Reading the changes in a nanobody designed against a bacterial thioredoxin

The target is a thioredoxin from Bacteroidia: MLYTNLNHIESAEEYARILNENENVTIICGRMGPLCIPVYRIAEELEQKYSHVKIYDMEYDNPESYFFHALPEVQNLMEIPFTIYYKNGEVVKATAGLQTKNQIIAILDKEFAAPVNA

The starting binder is a nanobody (VHH): QVQLVESGGGLVQAGGSLRLACIASGRTISPMPVAWFRQAPGKEREFVAAISGEDGKTYYGESVKGRFTISRDNAKNTVYLQMNRLKPEDTAVYFCAAFVGPVRLIRREEYYTFWGQGTQVTVSS

In silico complex, binder last:
């Protein structure tokens, strides 16, 4: 169980629905440990600034998270959390372990640029 | 938690027919896209056919369109591939696969996370 203010994914079917319905998605898979908590806090802050990105978490030990282990981008996962960035349902970036706020911002800006007024 | 087992492979003469079954266990596959891929020796694995979970829409590789038909029986948690007018170039190991993800990726083998062990289909001339 993750004690965060992020939206939670609890099933494989919910994961599929979110990726079908949303263009820009970030999912953080982890636990409530010292390596994961700073990443959740950064994501909670950035969610307010990146309204065009849907940010979710999912508990690493949830039996329904089995498909994360099968993703090729995380096959060599050494540390949780792993943070996966999806554009139109495709993985465009994945990271493992602790990230800084600036590292996450750089990825969000590169992969999920805000719409430009014409 | 999803296990897929293929059956129905074998040896058949060119022009003949064969029906493959992909039997799933552990979890219902009715909401999942399910696909068949095949790999001949020394070649890359290629997309054959797929069926979506919700609306049952079917998708075919160009080399099998009009000859192969994919179908789903949700009561048996099984997906079938009917292969007609078989040619020697259809000789391959056929794999059943499924994934949890958006349907628009249904042709992309890299997104399939559950795989069967494969069944050999050999078409003699």
């Amino acid at each position: 169980m993750l004690y965060t203010n992020l939206n939670h994914i609890e099933s494989a079917e919910e994961y599929a629905r979110i990726l079908n319905e949303n263009e820009n998605v970030t999912i953080i898979c982890g636990r409530m440990g010292p390596l994961c908590i700073p990443v959740y806090r950064i994501a909670e802050e950035l969610e307010q600034k990146y309204s065009h990105v849907k940010i979710y978490d999912m508990e690493y030990d949830n039996p329904e998270s089995y498909f994360f282990h099968a993703l090729p981008e995380v096959q060599n996962l050494m540390e949780i959390p792993f943070t996966i960035y999806y554009k139109n349902g495709e993985v465009v970036k994945a990271t493992a372990g602790l990230q800084t706020k600036n590292q996450i911002i750089a990825i969000l800006d590169k992969e999920f640029a805000a719409p430009v007024n014409a | 938690q999803v296990q897929l087992v293929e059956s129905g492979g074998g040896l058949v003469q060119a022009g003949g027919s064969l029906r493959l079954a992909c039997i799933a266990s552990g979890r219902t596959i009715s909401p999942m896209p399910v696909a068949w891929f095949r790999q001949a020796p020394g070649k890359e694995r290629e997309f054959v056919a797929a069926i979506s979970g919700e609306d049952g829409k079917t998708y075919y590789g160009e080399s099998v369109k009009g000859r192969f038909t994919i179908s789903r029986d949700n009561a048996k948690n099984t997906v079938y591939l009917q292969m007609n007018r078989l040619k020697p170039e259809d000789t391959a190991v056929y794999f059943c696969a499924a994934f949890v993800g958006p349907v628009r990726l249904i042709r992309r083998e890299e997104y399939y996370t559950f795989w069967g062990q494969g069944t050999q289909v050999t078409v003699s001339s």

The site on the target takes in a helical stretch from A12 to N20, a second patch from P63 to P72, and loop residues N88 and G89 leading into strand residue E90. Both chains are numbered sequentially, without an antibody numbering scheme. All structures and binding changes here are computed predictions, unconfirmed by measurement. Every design changes binder residues in the parent sequence, meaning the best one so far.

We begin with R104K/Y111K in CDR3, and the predicted verdict is a gain. The starting binder has no reliable placement on the target, but now K104 rests against the target's N88 and K111 forms a salt bridge with its E90. Lysine offers that acid a positive charge that tyrosine lacks, though we cannot divide the credit between the changes. This becomes the parent sequence.

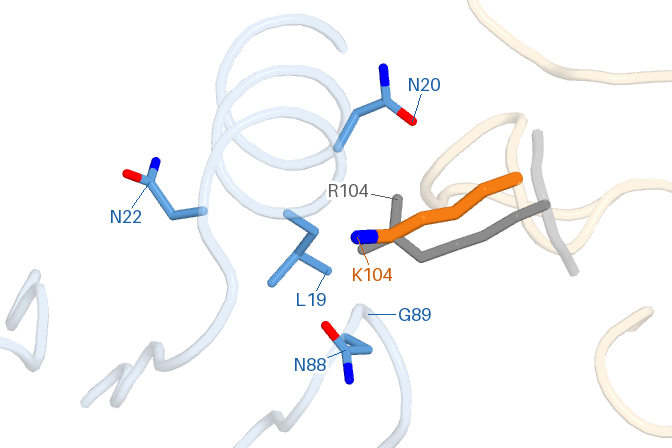
R104K near the target's N88 and G89, with the old side chain gray, the new one orange and target residues blue. Here and below, any dashes link polar atoms that lie close in one sampled model; only those that persist from model to model count as bonds in the text.

After G101L/L105W, the binder likely binds far more loosely. In the parent sequence, G101 grazes the target's Y15 and A16, while L105 lies against its G89 and E90. Both CDR3 replacements add bulk, which may not fit, and the model no longer finds a convincing pose.

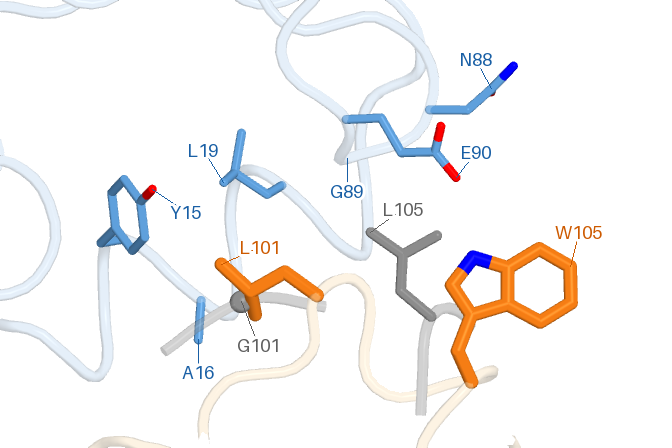
G101L/L105W with the target's Y15, A16, G89 and E90.

Introducing P31Y/V100Y/G101W severely compromises predicted affinity. P31 in CDR1 had touched the target's E13, and V100 in CDR3 had nestled among its A12, Y15, Y66 and F67. Three large aromatics leave the binder without a dependable placement. Crowding is plausible, particularly as both designs that enlarge G101 lose the pose.

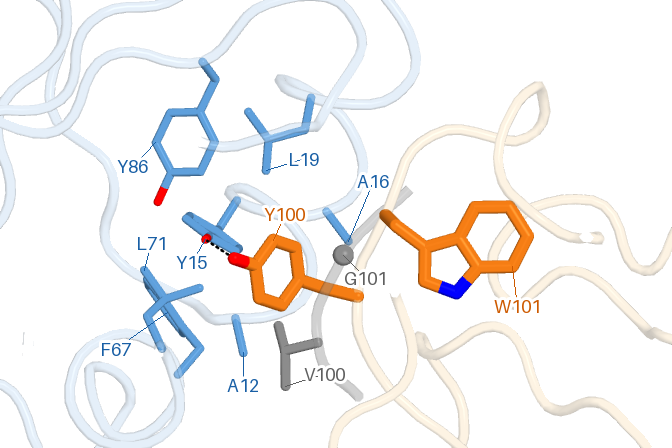
V100Y/G101W with the target's A12, Y15, A16 and F67.

The T113Y variant is predicted to be an equivalent binder. In CDR3, threonine contacts the target's A70, and the longer tyrosine also reaches its L71. Meanwhile the binder's L105 loses touch with the target's G89, perhaps offsetting the added contact. The parent sequence stays.

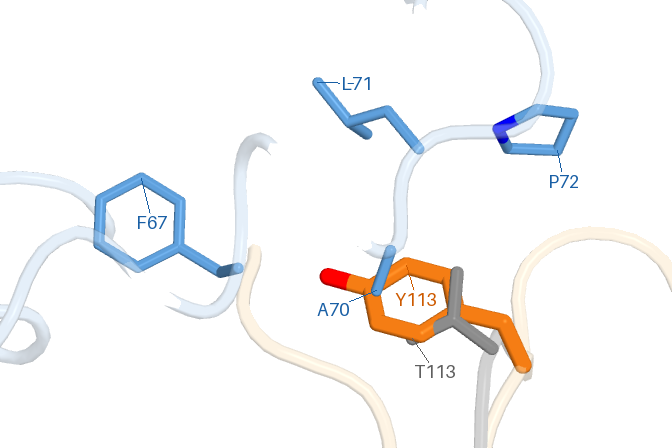
T113Y beside the target's A70 and L71.

For R27H/P102W/K104R, the computed verdict is a large loss. R27 in CDR1 had hydrogen-bonded to the target's P63 backbone, paired with its E64 and leaned on its Y66. Histidine is shorter and mostly uncharged, so is unlikely to do all three. P102 had fitted against the target's L19, N20 and G89, where tryptophan may be too large, and K104 had met its N88. No trustworthy pose remains to separate these effects.

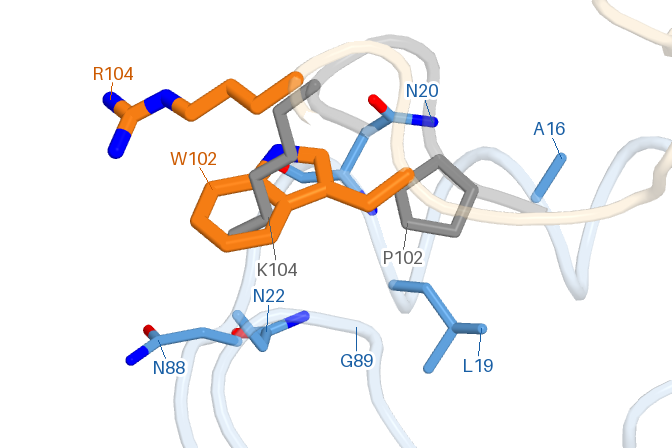
P102W/K104R near the target's L19, N20, N88 and G89.

After E54D in CDR2, the binder likely binds as before. Glutamate sits against the target's E13, an awkward meeting of like charges. The shorter aspartate nearly withdraws, presumably easing repulsion while giving up packing. The change is not kept.

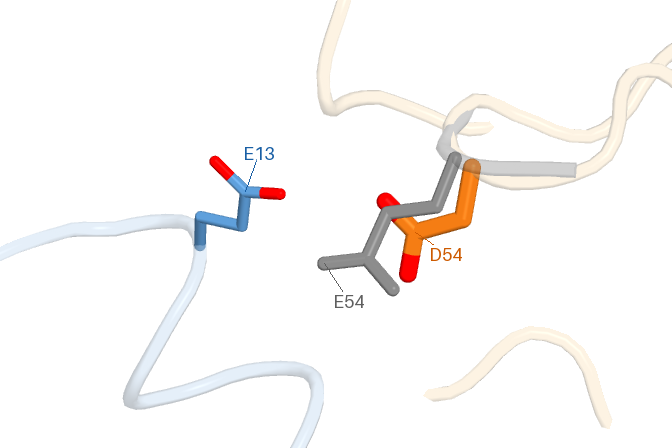
E54D opposite the target's E13.

Introducing P102A improves predicted affinity. Alanine keeps proline's contacts with the target's L19 and N20 and drops the one with G89, so added contact is not the explanation. Removing the proline ring frees the backbone, which may let CDR3 settle more comfortably. A102 joins the parent sequence.

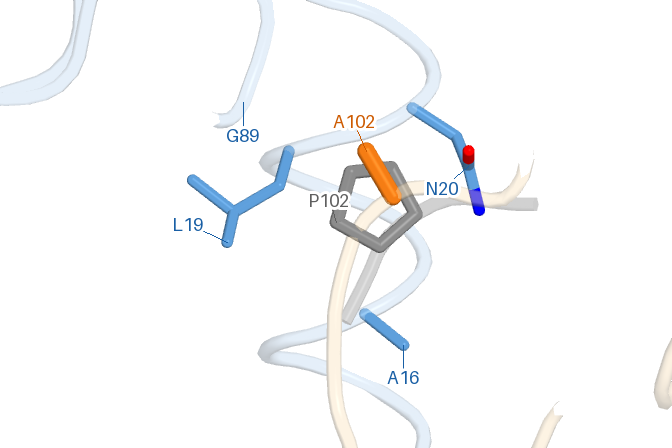
P102A beside the target's L19, N20 and G89.

The R27D/A102I/V103L variant is predicted to be a badly impaired binder, with no credible pose. Aspartate puts a negative charge where R27 had paired with the target's E64. Isoleucine adds branched bulk where A102 had met its L19 and N20, and V103L alters a residue whose backbone had hydrogen-bonded to that N20. Any of these could be responsible.

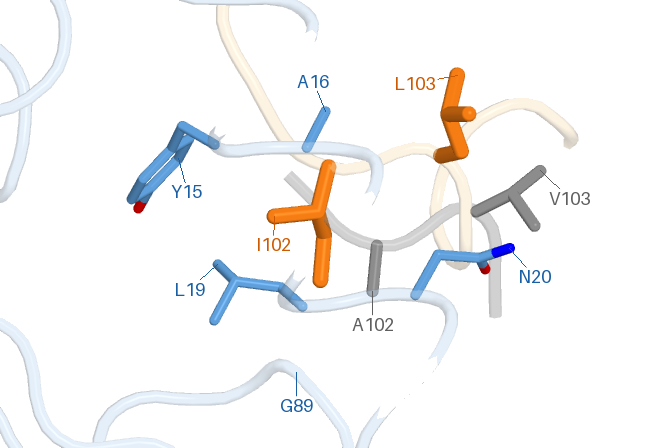
A102I/V103L near the target's L19 and N20.

For S52A/L105G, the predicted verdict is a loss. Position 52 in CDR2 makes no lasting target contact either way. Glycine at 105 gives up leucine's packing on the target's G89 and E90, and the binder's K111 stops packing against E90 too. The missing leucine is the likelier cause, although S52A could affect its own loop.

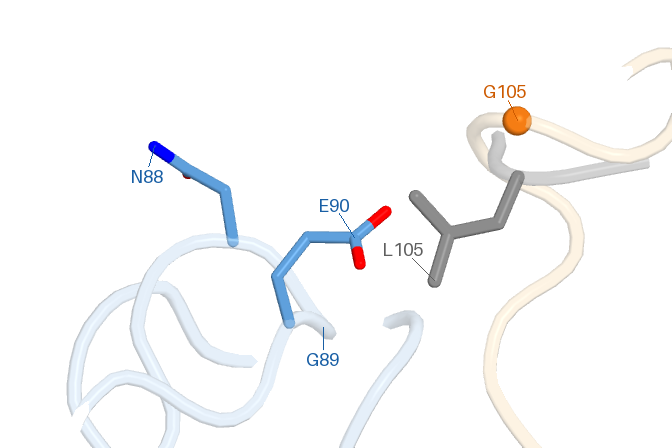
L105G near the target's G89 and E90.

After R27Y/A102Y/V103I, the binder likely binds much more loosely, and its placement becomes uncertain. Tyrosine cannot replace R27's salt bridge to the target's E64, and both CDR3 changes add volume next to its N20. Every design that replaces R27 has also put a bulky residue at 102, so the two explanations remain entangled.

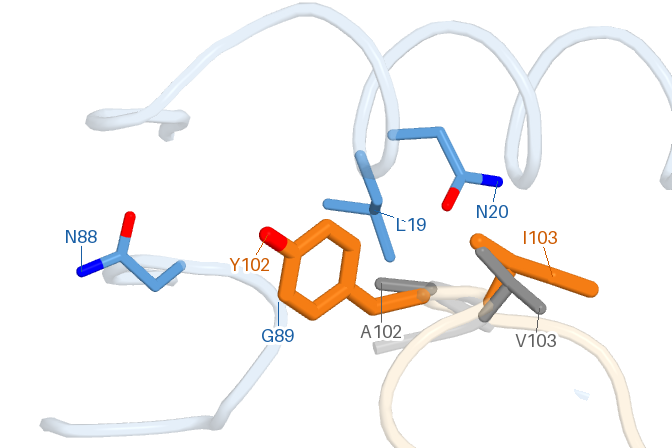
A102Y/V103I near the target's L19 and N20.

Introducing T28S/P33N/E54I greatly improves predicted affinity. E54 has no stable target contact in the current parent sequence, whereas I54 packs against the target's R17 and N20. Isoleucine removes a negative charge near the target's E13 and offers a nonpolar surface to the carbon portions of those side chains. In CDR1, S28 just brushes the target's Y66, and position 33 stays out of contact. Elsewhere, the binder's P31 gains packing on the target's A12, the G101 backbone hydrogen-bonds to its N20, and K104 hydrogen-bonds to its N88. I54 is the most visible contributor, but it is not tested alone. All three changes enter the parent sequence.

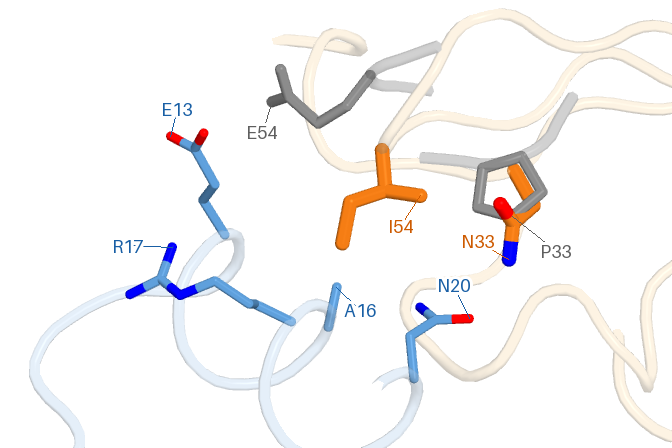
E54I/P33N with the target's E13, A16, R17 and N20.

The L105K/K111N variant is predicted to be a much poorer binder. K105 keeps leucine's packing on the target's E90 and adds a salt bridge, but N111 gives up both its packing and its salt bridge there. The binder's A102 picks up the target's G89, while I54 loses its contact with N20. Supplying the charge from a different position apparently does not preserve the fit.

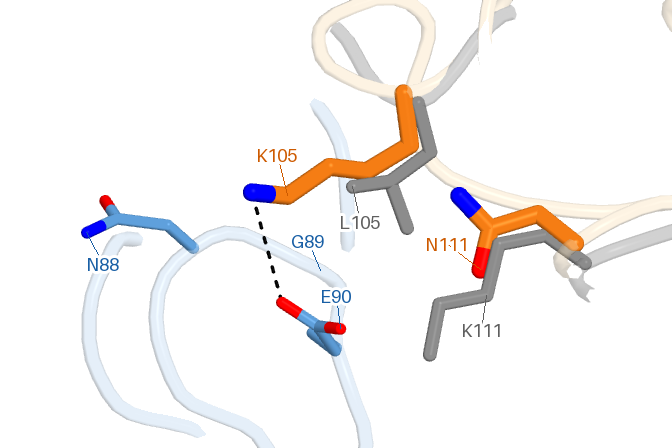
L105K/K111N around the target's E90.

For M32F/K104R/L105G, the computed verdict is a large loss. F32 in CDR1 still meets the target's Y66, but the binder's V2, V100 and F114 all lose that tyrosine, suggesting that the rigid ring disturbs a shared packing arrangement. R104 touches the target's N88 without lysine's hydrogen bond, and G105 abandons its E90. New contacts from A102 to the target's N20 and from K111 to its G89 backbone do not compensate.

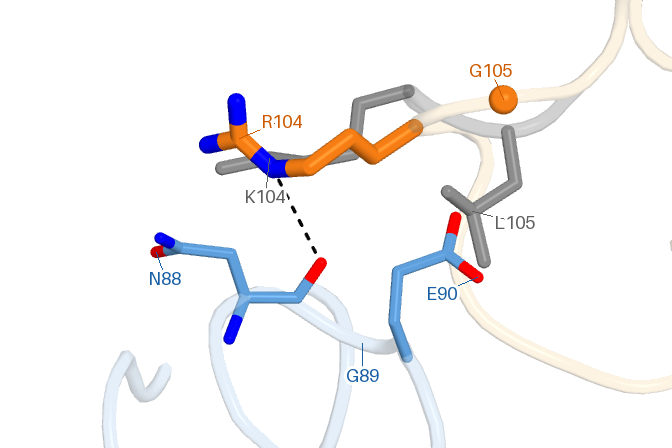
K104R/L105G near the target's N88, G89 and E90.

After V100A/R108K, the binder likely binds far more loosely. K108 in CDR3 preserves arginine's salt bridge with the target's E90. Alanine at 100, however, keeps only the target's Y15, losing A12, Y66 and F67. Valine's two methyl groups probably fill a hydrophobic hollow, making their removal the stronger suspect.

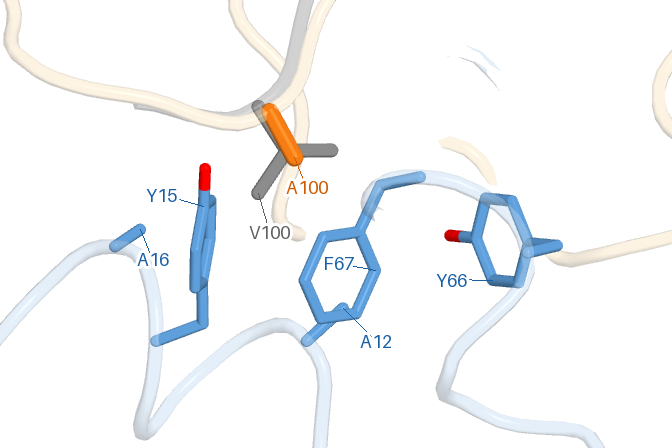
V100A among the target's A12, Y15, Y66 and F67.

Introducing L105N compromises predicted affinity. Asparagine trades leucine's packing on the target's E90 for a hydrogen bond to its G89 backbone. The binder's A102 also gains G89, but K104 loses its hydrogen bond to the target's N88. A polar group must shed water to bond with a partner, so a new hydrogen bond need not repay lost nonpolar packing.

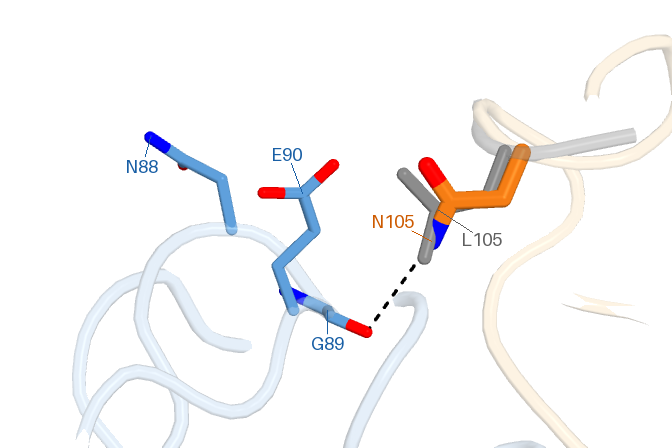
L105N beside the target's N88, G89 and E90.

The S28A/A102G/K104L variant is predicted to be a strongly impaired binder. Position 28 skims the target's Y66 as before. Glycine at 102 lacks the methyl group that had rested on the target's L19, and leucine at 104 cannot hydrogen-bond to its N88 and hardly reaches it. The binder's R108 also loses its salt bridge to the target's E90, suggesting a wider shift in CDR3.

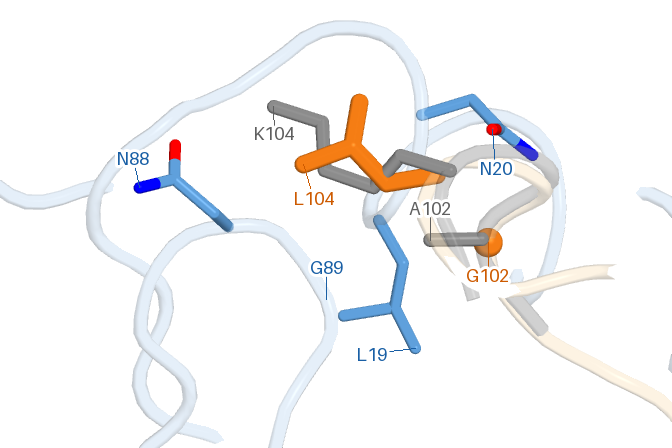
A102G/K104L near the target's L19, N20 and N88.

The best design overall carries T28S/P33N/E54I/P102A/R104K/Y111K. It has a confidently modelled interface and is predicted to bind far better than the starting nanobody.

Its sequence is: QVQLVESGGGLVQAGGSLRLACIASGRSISPMNVAWFRQAPGKEREFVAAISGIDGKTYYGESVKGRFTISRDNAKNTVYLQMNRLKPEDTAVYFCAAFVGAVKLIRREEKYTFWGQGTQVTVSS

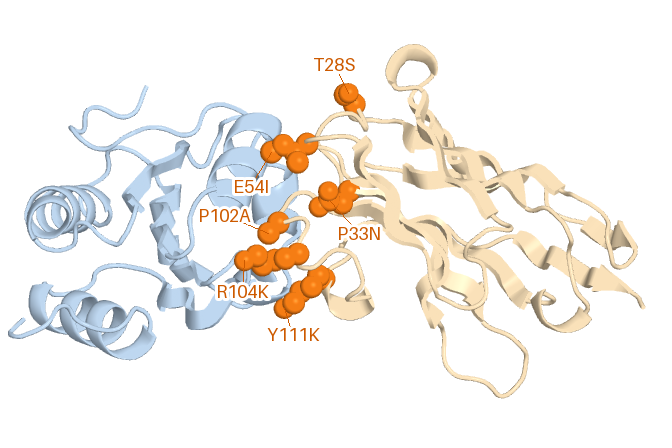
The final complex, with the target pale blue, the binder pale orange and side chains that differ from the start as orange spheres.

Against this target, the predictions favor closely fitted nonpolar side chains and a few well-placed positive ones. The binder's V100 fills the space among the target's A12, Y15, Y66 and F67, while V2, R27, M32 and F114 also gather on that Y66. Along the target's A12 to N20 helix, the models favor isoleucine at binder position 54, glycine at 101 and alanine at 102, with the backbones of G101 and V103 hydrogen-bonding to the target's N20. At the neighboring loop and strand, they favor K104 for the target's N88, and the nonpolar L105 with the positive R108 and K111 for its E90.

The predictions argue against bulky residues at binder positions 101 and 102, resizing V100, making L105 polar or removing its side chain, and giving up R27, K104 or K111. Most of these warnings come from combined changes, so they are less certain than the two preferences isolated by single changes: alanine over proline at 102, and leucine over asparagine at 105.